Tuning a minibinder against a DUF1579 domain protein

The target is a DUF1579 domain-containing protein from the Telluria group, possibly one domain of it: MIRKFLLAVAMLIAVSAHGAENAACGAPEYMQFDFWVGNWEAFDRGGKLLGHTVIEKVEQGCVLQEWWRGNGTENGAGTSLSMYDRKHKLWRHVWTSARGNFAPIDGGWQGDRMLMTGYFINDKGEREFHRTVWKPIPGGVHHVWDASTDGGVTWTVLHEAWLRRTDKVLVK

The starting binder is an 82-residue helical miniprotein: MDEEKKREILEFLEALLEASEGDPEARADVLRFIRKFKREGMLSKEELGLIWKIIKESAPFEELGRGFALLFQYNERKRREQ

Computed backbone of the complex, before any changes:
Amino acid sequence: MIRKFLLAVAMLIAVSAHGAENAACGAPEYMQFDFWVGNWEAFDRGGKLLGHTVIEKVEQGCVLQEWWRGNGTENGAGTSLSMYDRKHKLWRHVWTSARGNFAPIDGGWQGDRMLMTGYFINDKGEREFHRTVWKPIPGGVHHVWDASTDGGVTWTVLHEAWLRRTDKVLVK
Amino acid sequence: MDEEKKREILEFLEALLEASEGDPEARADVLRFIRKFKREGMLSKEELGLIWKIIKESAPFEELGRGFALLFQYNERKRREQ
């Protein structure tokens, strides 16, 4: 009896400590993206450093803010905001970039990964269906952003990265 | 939660049926998708591709696009549960 009570209290305290800086955003859903919080170096599949990214919780724990700083112009730069929308029971995410792109997506936790989708018009005027996945993995996070012109039957990868934590001082 | 999401997906498929007015092949496909979704609780990747083909040129795309996204995300979760 005492061990079950202490375990339940410990679980409640841990959840509160990780995500409840603010009671307004204390529901368990607000902590679903916490695995992404950190200071990261980003690598491609072959181990090449693509850049770095910082993800922090802001607005007293209600919002994740991302700063992406890619190496060279080809890897880009931008920022995003992510938040659980409790009225619609889904996660919202908006990516904004140094190339002038605006990419709102939404979705949610799938049990083992965050999955979000969105719609964009490509250079040929065609509607594209976009998918973005963040998955916690041993030692970090795997992130894929891909696009489809056929409703998800086939996909073209636009960005893929393996995030590894770093002690380096990162510039936002 | 699943029951609410299923209801929203069926509402989307009904809206898709209306959006396919004037295209008998699309309407027949959508009716088949409605029956399959009611019976089985999900659609195939190929069936989602056909739905996309109907909606990508439709107005109002914003509403149909949200419904497609909901169905896609629901299907992805259901596949992982199998």

The site lies across target strands bearing L115, T117, Y119, R127, F129 and R131, bordered by loops that include Q110 to R113 and T149 to W155. The binder meets it with helices 3 and 4. Residues numbered above 100 belong to the target, and the rest to the binder. All structures and binding outcomes here are computer predictions, with nothing measured. Each mutant is built on and compared with the current lead, the best design so far.

The first mutation is F68V in helix 4, where the phenylalanine rests against target F129 and G151. It is predicted to be strongly deleterious. The mutant has no reliably modelled binding position, probably because valine is too short to fill the ring's space. The starting design remains the current lead.

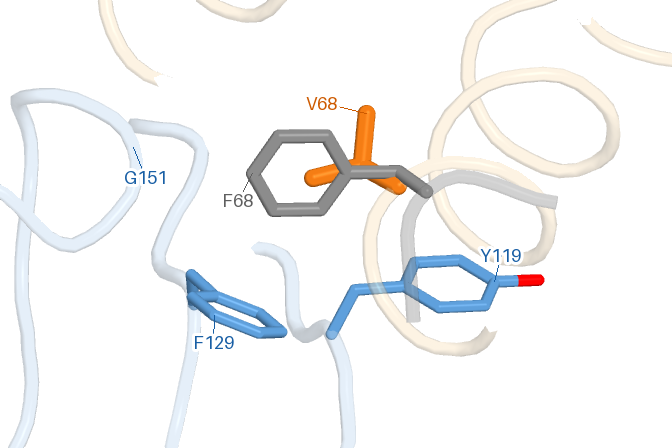
F68V near target Y119, F129 and G151, with the old side chain gray, the new one orange and target residues blue. Dashes in these pictures mark polar contacts in a single prediction; the discussion ignores those that don't recur across predictions.

E57Q removes the charge from a helix 3 glutamate that only grazes target R127. The predicted effect is neutral, and the mutation is set aside. Glutamine grazes R127 too. Nearby, the backbones of I55 and S58 gain hydrogen bonds to R127 while W52 loses its bond to T149, with no evident net benefit.

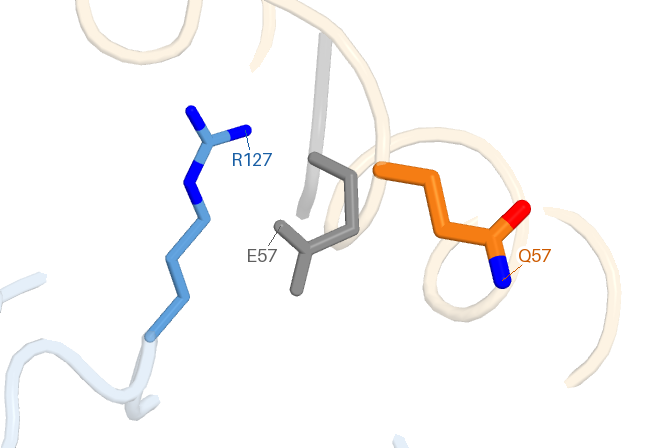
E57Q beside target R127.

G65A adds a methyl group in helix 4, where the glycine lightly brushes target Y119. This mutant is predicted to bind better and becomes the current lead. The alanine makes no stable contact itself, but farther along the helix, R80 and the Q73 backbone gain hydrogen bonds to target Q110. Alanine favors helices much more than glycine does, so it may steady this stretch.

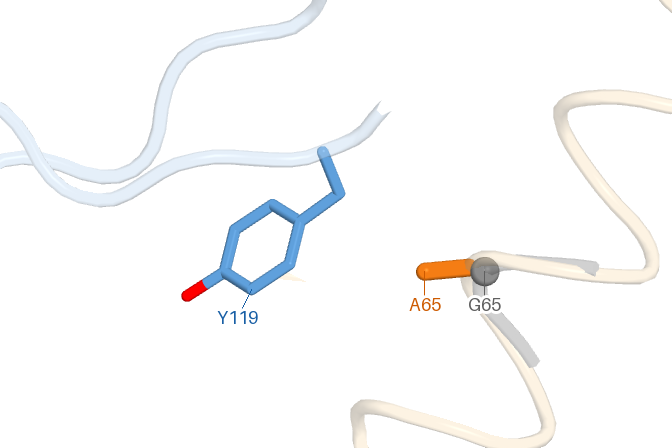
G65A beside target Y119.

The next mutant combines W52D, K56P and R80Q. W52 in helix 3 nestles among target R127, E128, F129, D150 and G151, and the K56 backbone hydrogen-bonds to R127. R80 in helix 4 engages Q110, D112 and R113. The calculation strongly disfavors the set, which is dropped. D52 forms hydrogen bonds to Y119, R127 and G151 but gives up most of the tryptophan's packing, while P56 and Q80 hardly reach the target. Lost packing, a proline in a helix and the lost R80–D112 salt bridge could each contribute.

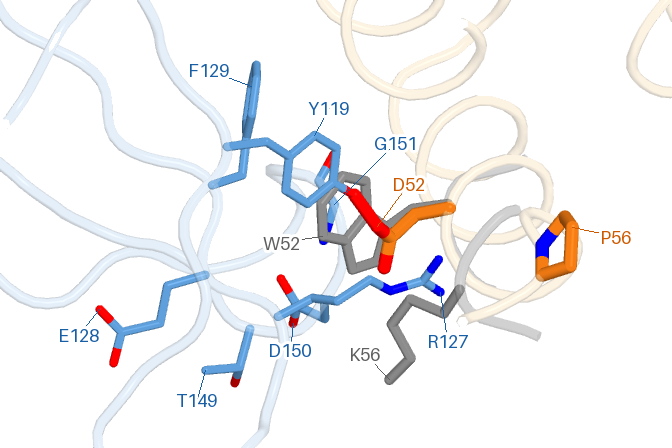
W52D and K56P near target Y119, R127 to F129 and T149 to G151.

L48F enlarges a helix 3 residue that just skims target G151. It is predicted to be beneficial and joins the current lead. The phenylalanine also just skims G151, but K45 now packs against target V153 and A65 against Y119, while R80 loses its salt bridge. The larger ring may act indirectly, adjusting how the helices sit.

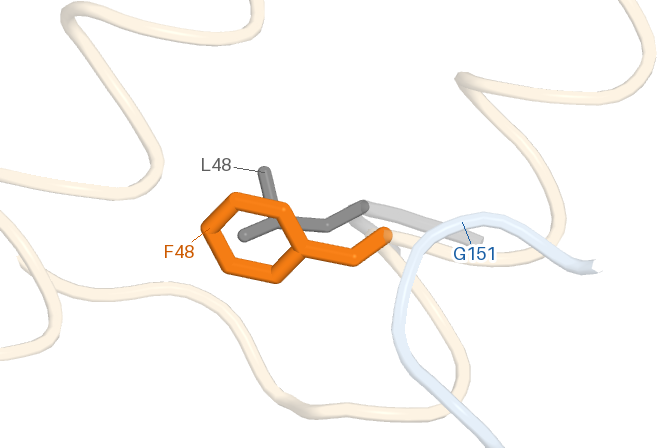
L48F beside target G151.

A59P, P60D and R77M arrive together. A59 and P60 lie in the loop between helices 3 and 4, without lasting target contacts, and R77 in helix 4 hydrogen-bonds to target Q110 through its backbone. The predicted effect is positive, so all three are carried forward. M77 keeps that bond and the loop residues still make no stable contact, leaving the gain unexplained. Aspartate often caps the start of a helix, which might help here, but no single mutation can be credited.

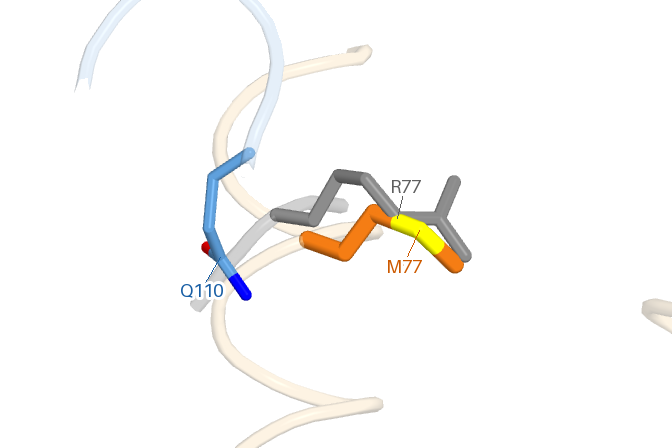
R77M beside target Q110.

K56R swaps one positive side chain for another at a helix 3 position whose backbone bonds to target R127. Predicted binding is essentially unchanged, and the lysine stays. Arginine preserves the bond, as one might expect for a conservative swap where the main chain makes the contact.

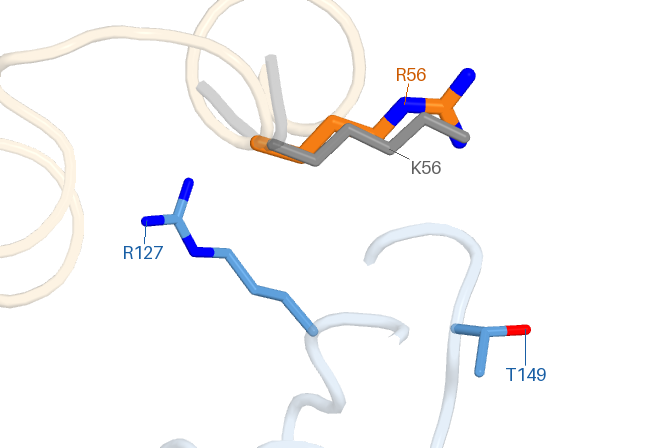
K56R near target R127 and T149.

E21K reverses a charge in a binder loop that has no regular contact with the target. The calculation is indifferent, and the mutation is not kept. The lysine makes no contact either, and is presumably too distant to matter.

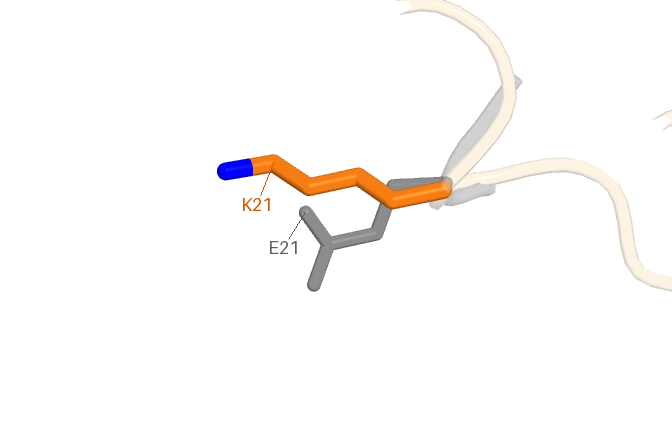
E21K, with no target residue near enough to draw.

E76K reverses a charge in helix 4, where the glutamate lies against target L115. This mutant is predicted to bind far worse and is discarded. The model cannot place it on the target with confidence. Charge is a plausible cause: binder R80 already sits close to target R113, and turning a nearby negative charge positive could add repulsion.

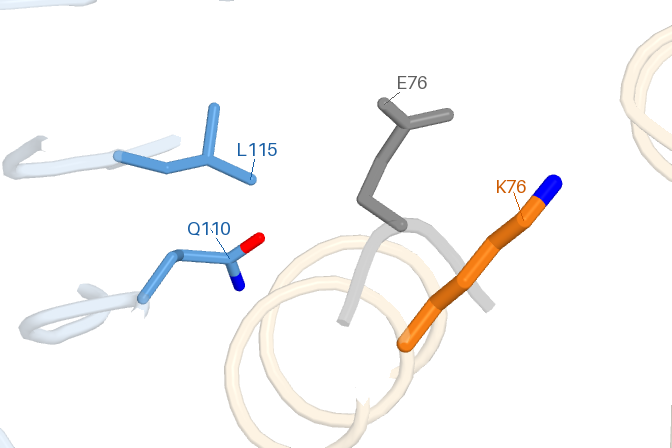
E76K laid onto the current lead's pose, near target Q110 and L115.

I55V trims a helix 3 isoleucine that makes only glancing contact with target R127. It is predicted to be neutral, so the current lead stands. Valine loses that contact, while K56 gains packing on R127 and A69 on F129. The extra carbon of isoleucine appears dispensable.

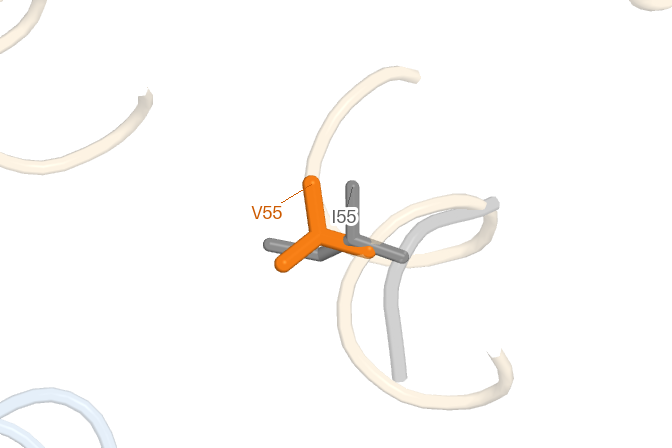
I55V, with no target residue near enough to draw.

Another mutant carries F48Y, K56H and F61L. F48 skims target G151, the K56 backbone bonds to R127, and F61 in helix 4 packs against Y119 and R127. The predicted effect is strongly negative, and none is retained. Y48 now packs on G151 and G152, H56 packs on R127 without the backbone bond, and L61 keeps the same partners as F61. Losing that bond, or the flat ring against Y119 and R127, may be costly, but the effects cannot be separated.

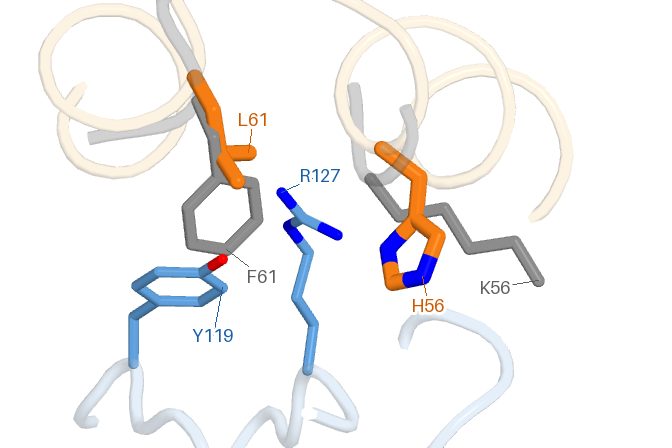
F61L and K56H near target Y119 and R127.

F68V is now tried on the updated current lead, where F68 still rests on target F129 and G151. Again it is heavily disfavored by the calculation and rejected. This time there is a modelled pose, in which valine leaves both partners and merely brushes Y119. A new salt bridge from E76 to target R113 does not rescue it, supporting the inference that position 68 needs the ring's bulk.

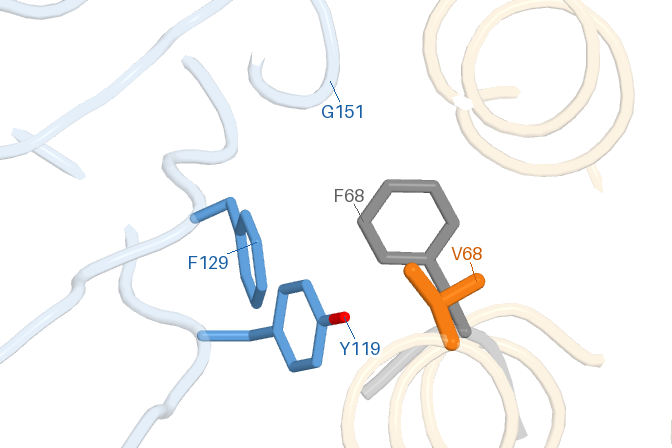
F68V on the updated lead, near target Y119, F129 and G151.

K56W, E62I and Q73T follow as one mutant. K56 has its backbone bond to target R127, and E62 in helix 4 grazes Y119. Q73, in the same helix, hydrogen-bonds to T117, the D106 backbone and Q110, and packs on L115. The combination is predicted to be severely deleterious and is left behind. W56 trades the backbone bond for packing, I62 still grazes Y119, and T73 loses the glutamine's hydrogen bonds. Threonine's short reach is a likely cause, although it is never tested alone.

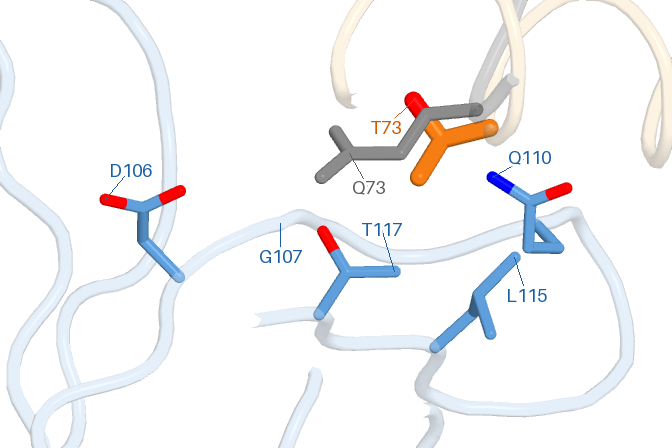
Q73T among target D106, G107, Q110, L115 and T117.

E57K puts a positive charge in helix 3, replacing the glutamate at the fringe of target R127. The mutant is predicted to bind about as well as the current lead, which is retained. Lysine makes no persistent contact. Together with E57Q, this suggests that charge matters little here.

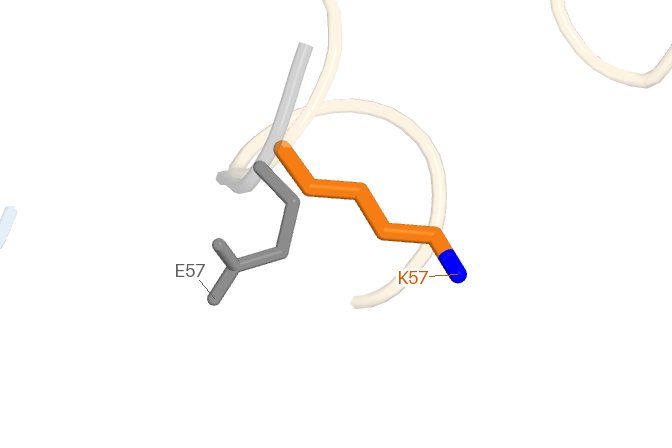
E57K, with no target residue near enough to draw.

E21K and E57K are then combined with D29N in helix 2. Of the original residues, only E57 reaches the target, and only faintly at R127. The calculation shows no appreciable preference, so the set is not adopted. K57 brushes R127, while K21 and N29 make no stable contact. These peripheral acidic residues seem to contribute little.

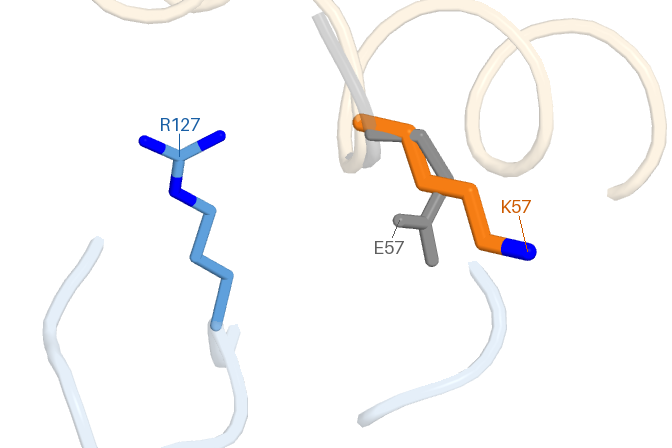
E57K in the triple mutant, beside target R127.

W52Y changes the helix 3 tryptophan that packs among target R127 to F129, D150 and G151 and hydrogen-bonds to the T149 backbone. The predicted effect is neutral, and tryptophan stays. Tyrosine packs on F129 and T149 to G151, and hydrogen-bonds to the R127 backbone instead. An aromatic ring with a hydrogen-bond donor apparently does the same job.

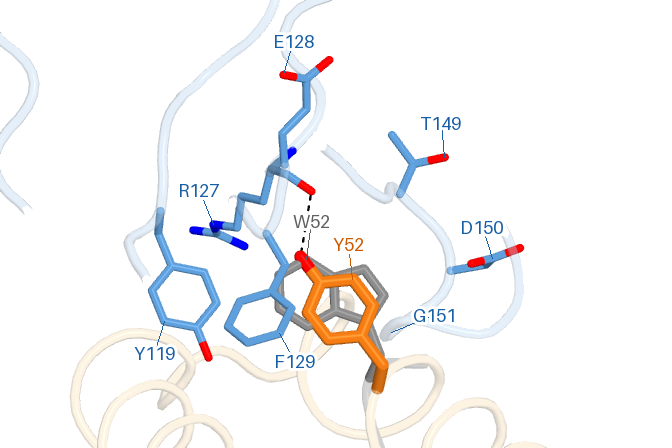
W52Y among target Y119, R127 to F129 and T149 to G151.

The best design carries L48F, A59P, P60D, G65A and R77M. It is predicted to bind far better than the starting design, with a confidently modelled interface: MDEEKKREILEFLEALLEASEGDPEARADVLRFIRKFKREGMLSKEEFGLIWKIIKESPDFEELARGFALLFQYNEMKRREQ

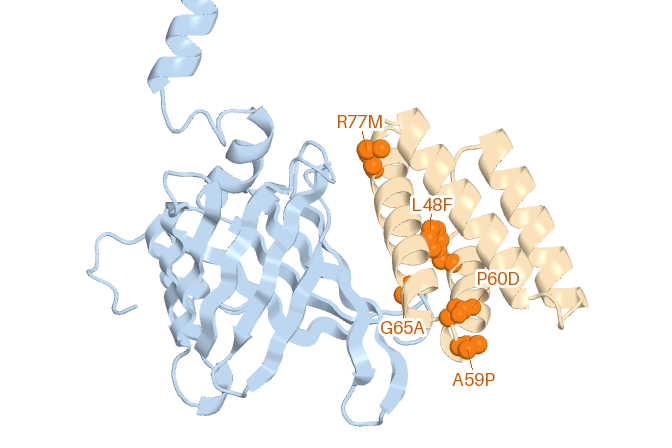
The final complex, with the target pale blue, the binder pale orange and the side chains that differ from the start as orange spheres.

For this target, the predictions favor a core of aromatic binder residues. Position 52 accepts tryptophan or tyrosine between the target's R127 strand and G151 loop, and position 68 prefers phenylalanine to valine against F129 and G151. F61 covers Y119 and R127, and F72 covers T117, F129, R131 and W155, though neither is varied alone. Beside this core, Q73 supplies a long polar side chain that reaches target D106 and T117, E76 supplies a negative charge near the L115 and R113 edge, and R80 pairs with D112. Lysine or arginine at 56 preserves the backbone bond to R127.

The favored mutations make few direct contacts and may work by shaping the binder: alanine at 65, phenylalanine at 48, and P59, D60 and M77 as a group. Positions 21, 29, 55 and 57 tolerate the substitutions tried. The calculations argue most clearly against shrinking F68 or making position 76 positive. Aspartate at 52, proline or a ring at 56, leucine at 61 and threonine at 73 also call for caution, although each appears only within a disfavored combination.